Scientist: The target is a rubrerythrin diiron-binding domain-containing protein from Thermoprotei: MSLSAVLGLGLRCCKEFEELTGRLYEGLSLRVEDPFTSLVLKWLSLESYNHAKLMESLYSVLNLDVVPERSCRDLIGRAWVTVEELLNNLNSDVDLMKYLESLGFIEGFVGEETYSKFLYSLIKDSIGRLSTTLITEILSEVIEEEKYHEKLVKSLINYLSSK

The starting antibody Fv, numbered sequentially along each chain, is: VH: EVQLVESGAEVKKPGSSVKVSCKASGGTFRDYIFSWVRQAPGQGLEWMGRIISIYDLARYAQKFQGRVTITADESTSTAYMELSSLRSEDTAVYYCARTRLFSGNYGFDYWGQGTTVTVSS VL: QSALTQPASVSGSLGQSVTISCTGTSSDVGRLGYVSWYQQHPGKAPNLMIYNTNRASGVSNRFSGSKSGNTASLTISGLQAEDEADYYCSSRTGDNERVFGGGTKLTVL

Co-folded model of the target and the binder:
Amino acid sequence: MSLSAVLGLGLRCCKEFEELTGRLYEGLSLRVEDPFTSLVLKWLSLESYNHAKLMESLYSVLNLDVVPERSCRDLIGRAWVTVEELLNNLNSDVDLMKYLESLGFIEGFVGEETYSKFLYSLIKDSIGRLSTTLITEILSEVIEEEKYHEKLVKSLINYLSSK
Amino acid sequence: EVQLVESGAEVKKPGSSVKVSCKASGGTFRDYIFSWVRQAPGQGLEWMGRIISIYDLARYAQKFQGRVTITADESTSTAYMELSSLRSEDTAVYYCARTRLFSGNYGFDYWGQGTTVTVSS
Amino acid sequence: QSALTQPASVSGSLGQSVTISCTGTSSDVGRLGYVSWYQQHPGKAPNLMIYNTNRASGVSNRFSGSKSGNTASLTISGLQAEDEADYYCSSRTGDNERVFGGGTKLTVL
């Protein structure tokens, strides 16, 4: 698989995972009675959707090779399965603390393993030949935002633990 | 166990106010949201508003905005609803009901017995 | 002023099943179906039966909740005389208020 196709696959799967996570945050925000917790979850939902749109736009701008159809569920693995299971269980009793603990892990995983270690490195190597750094600066901002999302989820956990 | 006990029936004149109490037992008061729901004779249930005691944060249905005040006193585990400028159409049974604040579950799991308020000239 | 629409009455024979509908909008019932169902016998306070699609504690498995689009449904199977009551649905609105349906009188024949 060419470097271009690997990068394209990574961008597509980041987009799809951010959409899945955004749907989970949105659904959870609608289940919570506390208006401040609900507001923060809605905010995180919108942030996830914005990241998904950015990944889609990057794919389009970079004019990458045709990406073979592959399961993003298989590529991302445990983190995808976790979000998918939580999303499917929103119709039953919701253990809010369990949801938030899982989401804290997910935000850390996306920022560290997906954006920082994989996608940023691939784009930096590819874009360096094109003499532009703006895309790597944009990805650096996304990585910082994922760190802040993880911190925000942890703050919610602390808030709910203290009441 | 869990109980919501409301104050007794009231007969009021038009233009006056009524304040109904709802004493909660069998739980930690601050963990719950307390709502007020009324039911006029032969009519359905009508949500009036709620209080989140740990924030001292009330919200009222638009229909009652300006006439209803909902408060809570954690020290006595009691929620209150005061309705002013009473009219005959305010004749109803007034229920308090609770739901858990920090749960992903919806529903008024416990209700008071209801307080009958009669507004007559 | 959001309203949830319920039929005014339904009836069924002992042992049969009935379904009570609750129709809202895409901003309340239609979003994630945060609908709860209450049973009220004459002169009594309402009782929580269903929240979303889950039965409240102690509620018979003859009661079930479901949702399709903007419509939630309460199904009561194996009808018994004690099921004769008024039934209300409730949901949150987009403005974080609560709303009840108009109520449905169930008659057991």

All structures and binding changes here are computed predictions, not laboratory measurements.

Does light-chain T53Y/R98N gain or lose affinity?

Colleague: It loses a great deal of predicted affinity. Light-chain T53 hydrogen-bonds to the backbone of target N91, and light-chain R98 forms a salt bridge with target E33. The variant cannot be placed reliably, so either loss could matter. The starting design stays.

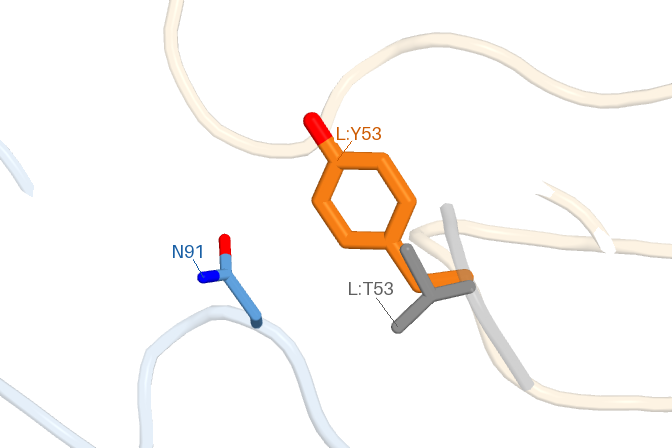
Light-chain T53Y overlaid on the earlier pose near target N91, with the old side chain gray, the new orange and the target blue. In every panel, a dashed line is a polar contact in that particular model; the text follows the consensus of the predictions, so the two can differ.

Scientist: Does heavy-chain G104F/Y106R leave binding better or worse?

Colleague: Far better, by prediction, and it becomes the best design so far. Heavy-chain G104 offers only a backbone hydrogen bond to target R31, whereas phenylalanine nestles against target L28, R31, V32, V94, L96 and Y99. Heavy-chain Y106R trades contacts along target L30 to E33 for a salt bridge with target D93. Covering a largely hydrophobic patch and pairing charges may both help.

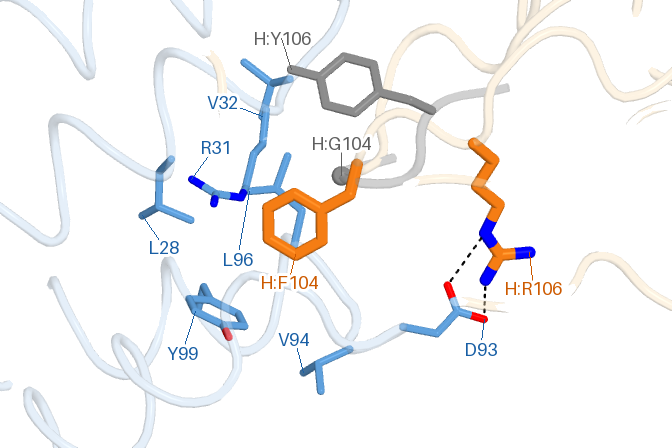
Heavy-chain G104F/Y106R with target L28, R31, V32, D93, V94, L96 and Y99.

Scientist: Is heavy-chain R106Y with light-chain G33A tighter or looser than that?

Colleague: Looser in the prediction, so neither is kept. The tyrosine gives up the salt bridge to target D93 and only grazes target E33. Alanine, like glycine, just brushes target R31 and N91. The lost bridge is a plausible cause, though it isn't tested alone.

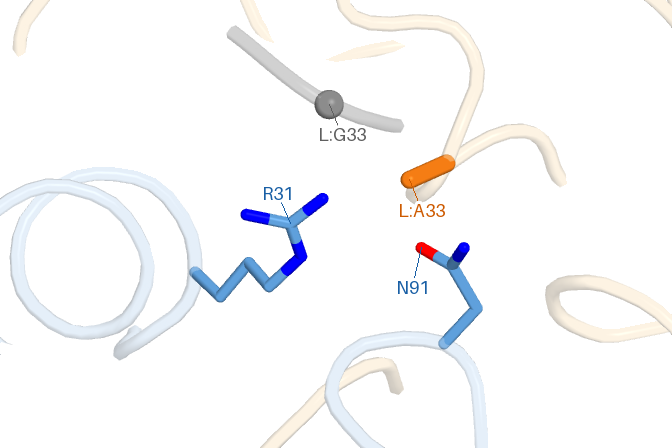
Light-chain G33A with target R31 and N91.

Scientist: Does heavy-chain I54V with light-chain R92T enhance binding?

Colleague: No, predicted binding is about the same, and the pair is set aside. Heavy-chain I54 has only a glancing contact with target Y159 to lose. Light-chain R92T removes hydrogen bonds to the backbone of target L30 and V32, and the contacts don't explain why that is tolerated.

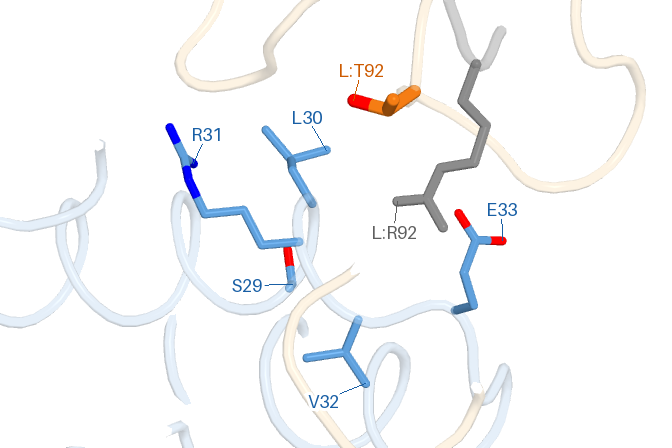
Light-chain R92T with target S29, L30, R31, V32 and E33.

Scientist: Does heavy-chain Y55N with light-chain Y34K gain or lose affinity?

Colleague: Predicted affinity falls steeply, so both are dropped. Heavy-chain Y55 hydrogen-bonds to target D34 and Y159 and rests against target F36, while light-chain Y34 lies against target R31. Asparagine may be too short, and lysine may repel that arginine, but the variant has no dependable pose to check.

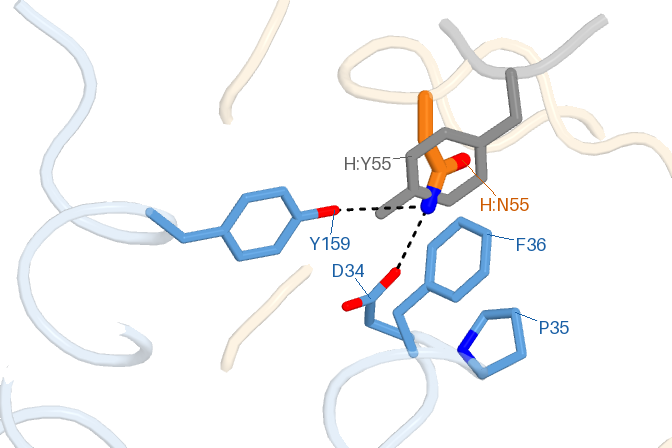
Heavy-chain Y55N with target D34, P35, F36 and Y159.

Scientist: Is binding better or worse with heavy-chain I33K and light-chain G94W?

Colleague: Better, as modelled, and both carry forward. Lysine keeps isoleucine's contact with target E33 and adds a salt bridge. Tryptophan reaches target E26 and K42, where glycine has no lasting contact. This trial cannot divide the credit.

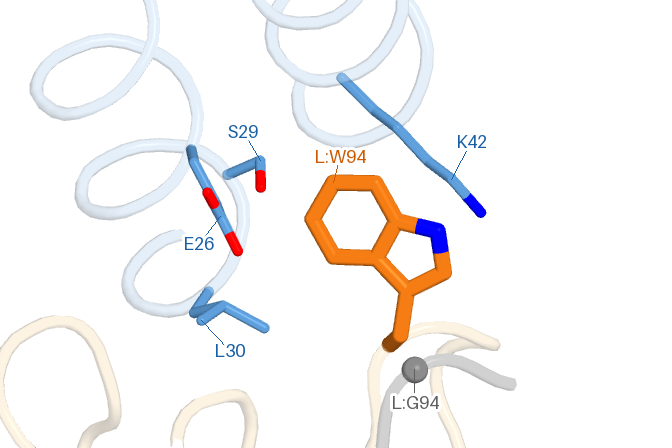
Light-chain G94W with target E26, S29, L30 and K42, the old binder overlaid on the new pose.

Scientist: Is heavy-chain Y55R alone tighter or looser than the best design so far?

Colleague: It is predicted to be far looser, so tyrosine stays. The variant has no reliable placement. Arginine might seem a good partner for target D34, but it probably cannot reproduce the ring's fit against target P35 and F36 together with the hydrogen bonds.

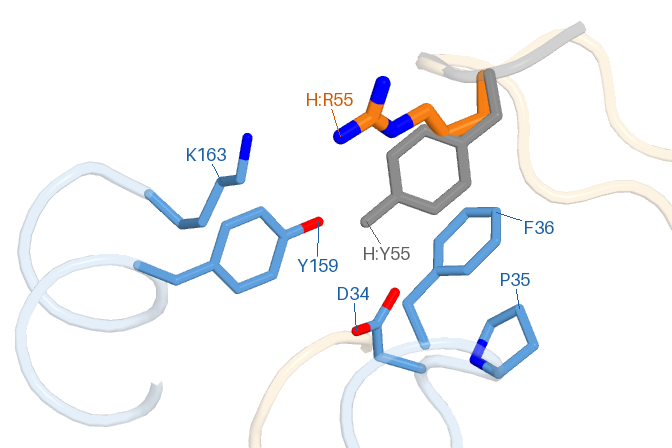
Heavy-chain Y55R overlaid on the earlier pose, with target D34, P35, F36, Y159 and K163.

Scientist: Does heavy-chain Y55Q with light-chain N52Y enhance binding?

Colleague: No, it sharply reduces predicted binding and is discarded. Glutamine can hydrogen-bond but lacks the ring. Light-chain N52 bonds to target N91 and the backbone of target L90, where a bulky tyrosine might not fit. Without a trustworthy pose, both explanations are tentative.

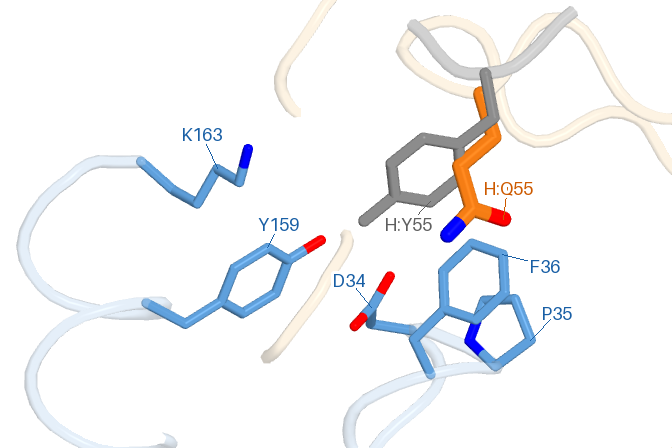
Heavy-chain Y55Q overlaid on the earlier pose, with target D34, P35, F36, Y159 and K163.

Scientist: Tell me whether heavy-chain Y55V with light-chain Y51H gains or loses affinity.

Colleague: It loses heavily in the prediction and isn't kept. The antibody sits differently, with the valine against target L119 instead of the tyrosine's usual partners. Light-chain Y51, a framework residue, hydrogen-bonds to target D93, while histidine finds no steady partner. Losing both anchors may explain the shift.

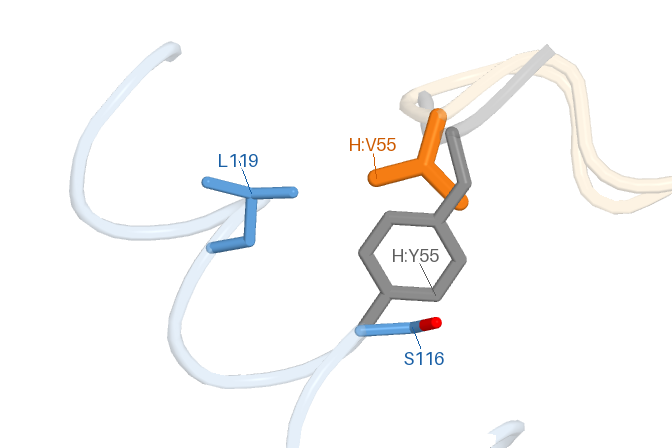
Heavy-chain Y55V with target S116 and L119, the old binder overlaid on the new pose.

Scientist: Does light-chain R31Y/Y34E leave binding better or worse?

Colleague: Worse, as computed, so it is dropped. The new tyrosine touches target L87 and bonds to its backbone, where arginine has no stable contact. Glutamate still lies against target R31, but no salt bridge appears, and light-chain W94 loses target E26. The lost aromatic packing may outweigh the additions.

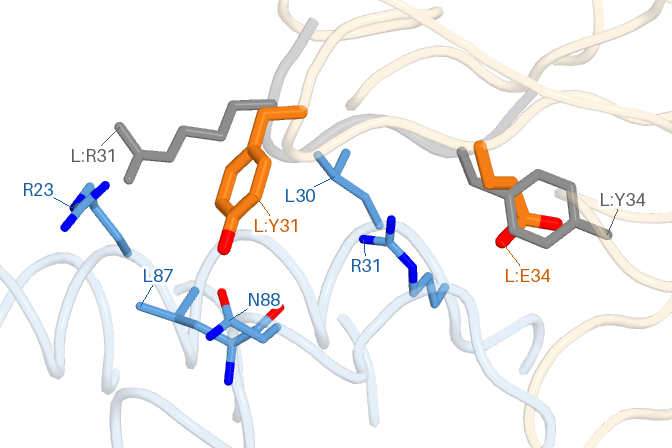
Light-chain R31Y/Y34E with target R23, L30, R31, L87 and N88.

Scientist: Is heavy-chain F102Y with light-chain W94D tighter or looser?

Colleague: Looser, by prediction, and neither stays. Tyrosine keeps phenylalanine's contacts with target D34, L160 and K163 and adds target Y159. Aspartate loses tryptophan's hold on target E26 and K42, which makes it the likelier cause, though the mutations aren't separated.

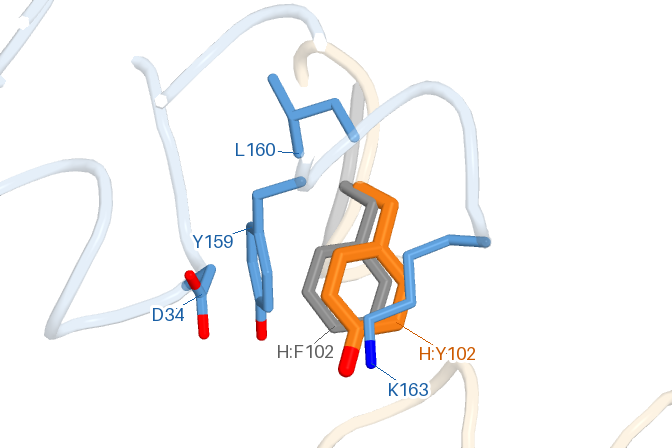
Heavy-chain F102Y with target D34, Y159, L160 and K163.

Scientist: Does heavy-chain K33A enhance binding?

Colleague: Yes, it enhances predicted binding and becomes the best design so far. Alanine gives up the salt bridge and hardly reaches target E33. Meanwhile heavy-chain T99 regains contact with that glutamate, and heavy-chain F104 and light-chain N52 engage target R31. A small residue may let the surrounding loops settle better, outweighing the charge pair.

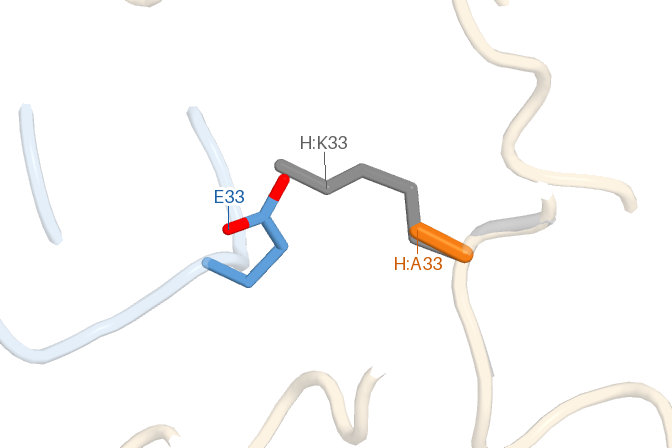
Heavy-chain K33A with target E33.

Scientist: Does light-chain T93E gain or lose affinity?

Colleague: Neither; predicted affinity is about unchanged, so threonine stays. Both side chains only skim target L30. The neighbouring light-chain W94 gains contacts while hydrogen bonds involving backbone atoms are lost, perhaps an even trade.

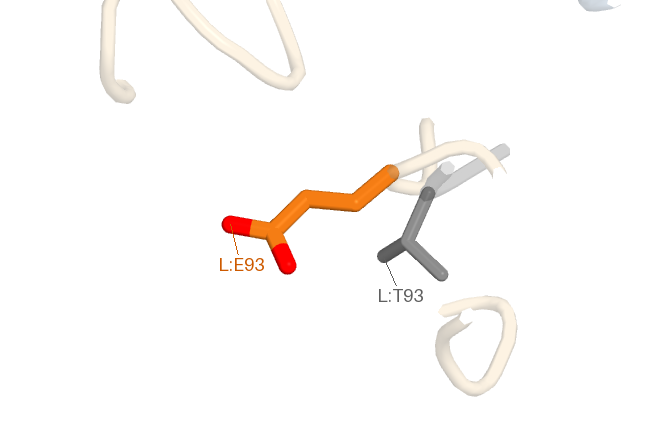
Light-chain T93E, with no target residue near enough to draw.

Scientist: Is binding better or worse with light-chain S27M/R31G?

Colleague: Modelled binding looks about equal, and the pair isn't adopted. Serine's faint contact with target L30 disappears, as does arginine's hydrogen bond to target N88. Neither seems to contribute much.

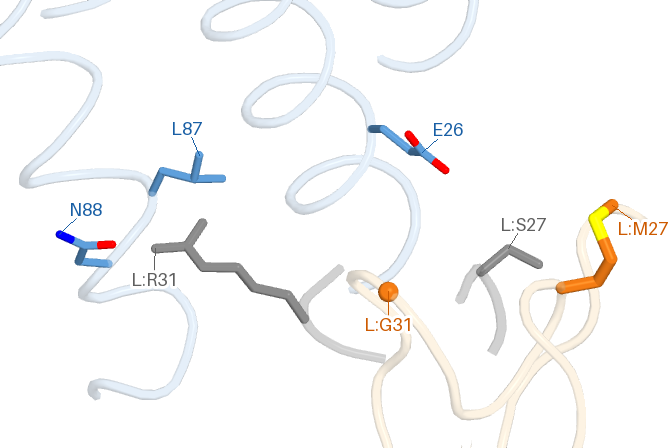
Light-chain S27M/R31G with target E26, L87 and N88.

Scientist: Is heavy-chain L101R/F104L tighter or looser?

Colleague: Far looser in the prediction, so it is rejected. Arginine keeps the backbone bond to target D34, adding a salt bridge there and a hydrogen bond to target Y159. But leucine, smaller than phenylalanine, no longer reaches target V94 and D95, and heavy-chain N105 and light-chain Y51 lose hydrogen bonds. Either mutation could be unsettling the loop.

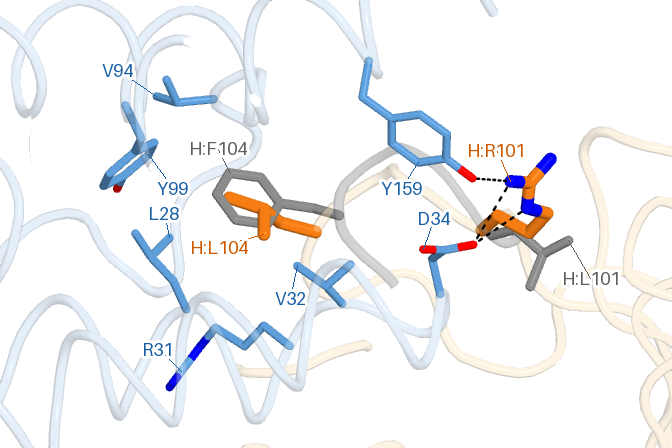
Heavy-chain L101R/F104L with target L28, R31, V32, D34, V94, Y99 and Y159.

Scientist: Which design ranks best overall?

Colleague: The one with heavy-chain I33A/G104F/Y106R and light-chain G94W, predicted to bind far better than the start: VH: EVQLVESGAEVKKPGSSVKVSCKASGGTFRDYAFSWVRQAPGQGLEWMGRIISIYDLARYAQKFQGRVTITADESTSTAYMELSSLRSEDTAVYYCARTRLFSFNRGFDYWGQGTTVTVSS VL: QSALTQPASVSGSLGQSVTISCTGTSSDVGRLGYVSWYQQHPGKAPNLMIYNTNRASGVSNRFSGSKSGNTASLTISGLQAEDEADYYCSSRTWDNERVFGGGTKLTVL

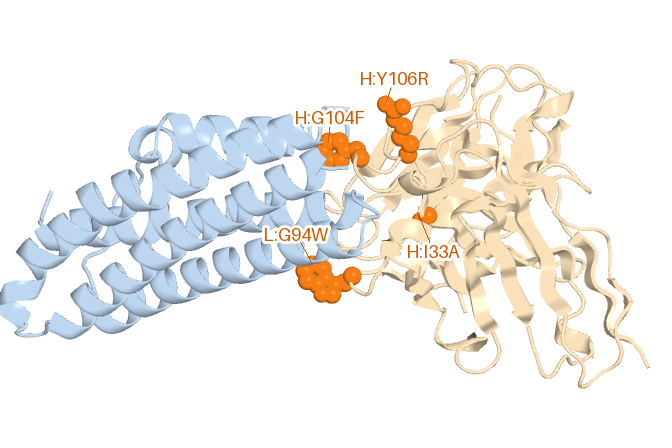
The final complex, with the target pale blue, the binder pale orange and side chains that differ from the start as orange spheres.

Scientist: What does this target want from a binder?

Colleague: The predictions favor aromatic side chains at three sites: heavy-chain Y55 against target D34, P35, F36 and Y159; heavy-chain F104 on the hydrophobic patch around target L28, L96 and Y99; and light-chain W94 against target E26, K42 and L46. The evidence is firmest for the tyrosine, the only one of these replaced on its own.

They also favor partners for the target's acidic residues, with heavy-chain R106 and light-chain Y51 at target D93, and light-chain R98 at target E33, though that rests on paired mutations. Heavy-chain L101 and N105 add backbone hydrogen bonds, and light-chain Y34 and N52 meet target R31. Light-chain positions 27, 92 and 93 appear more tolerant.

The predictions argue against trading those aromatic rings for smaller or charged side chains, and against assuming every salt bridge helps: at heavy-chain position 33, they prefer a small alanine to a lysine that pairs with target E33.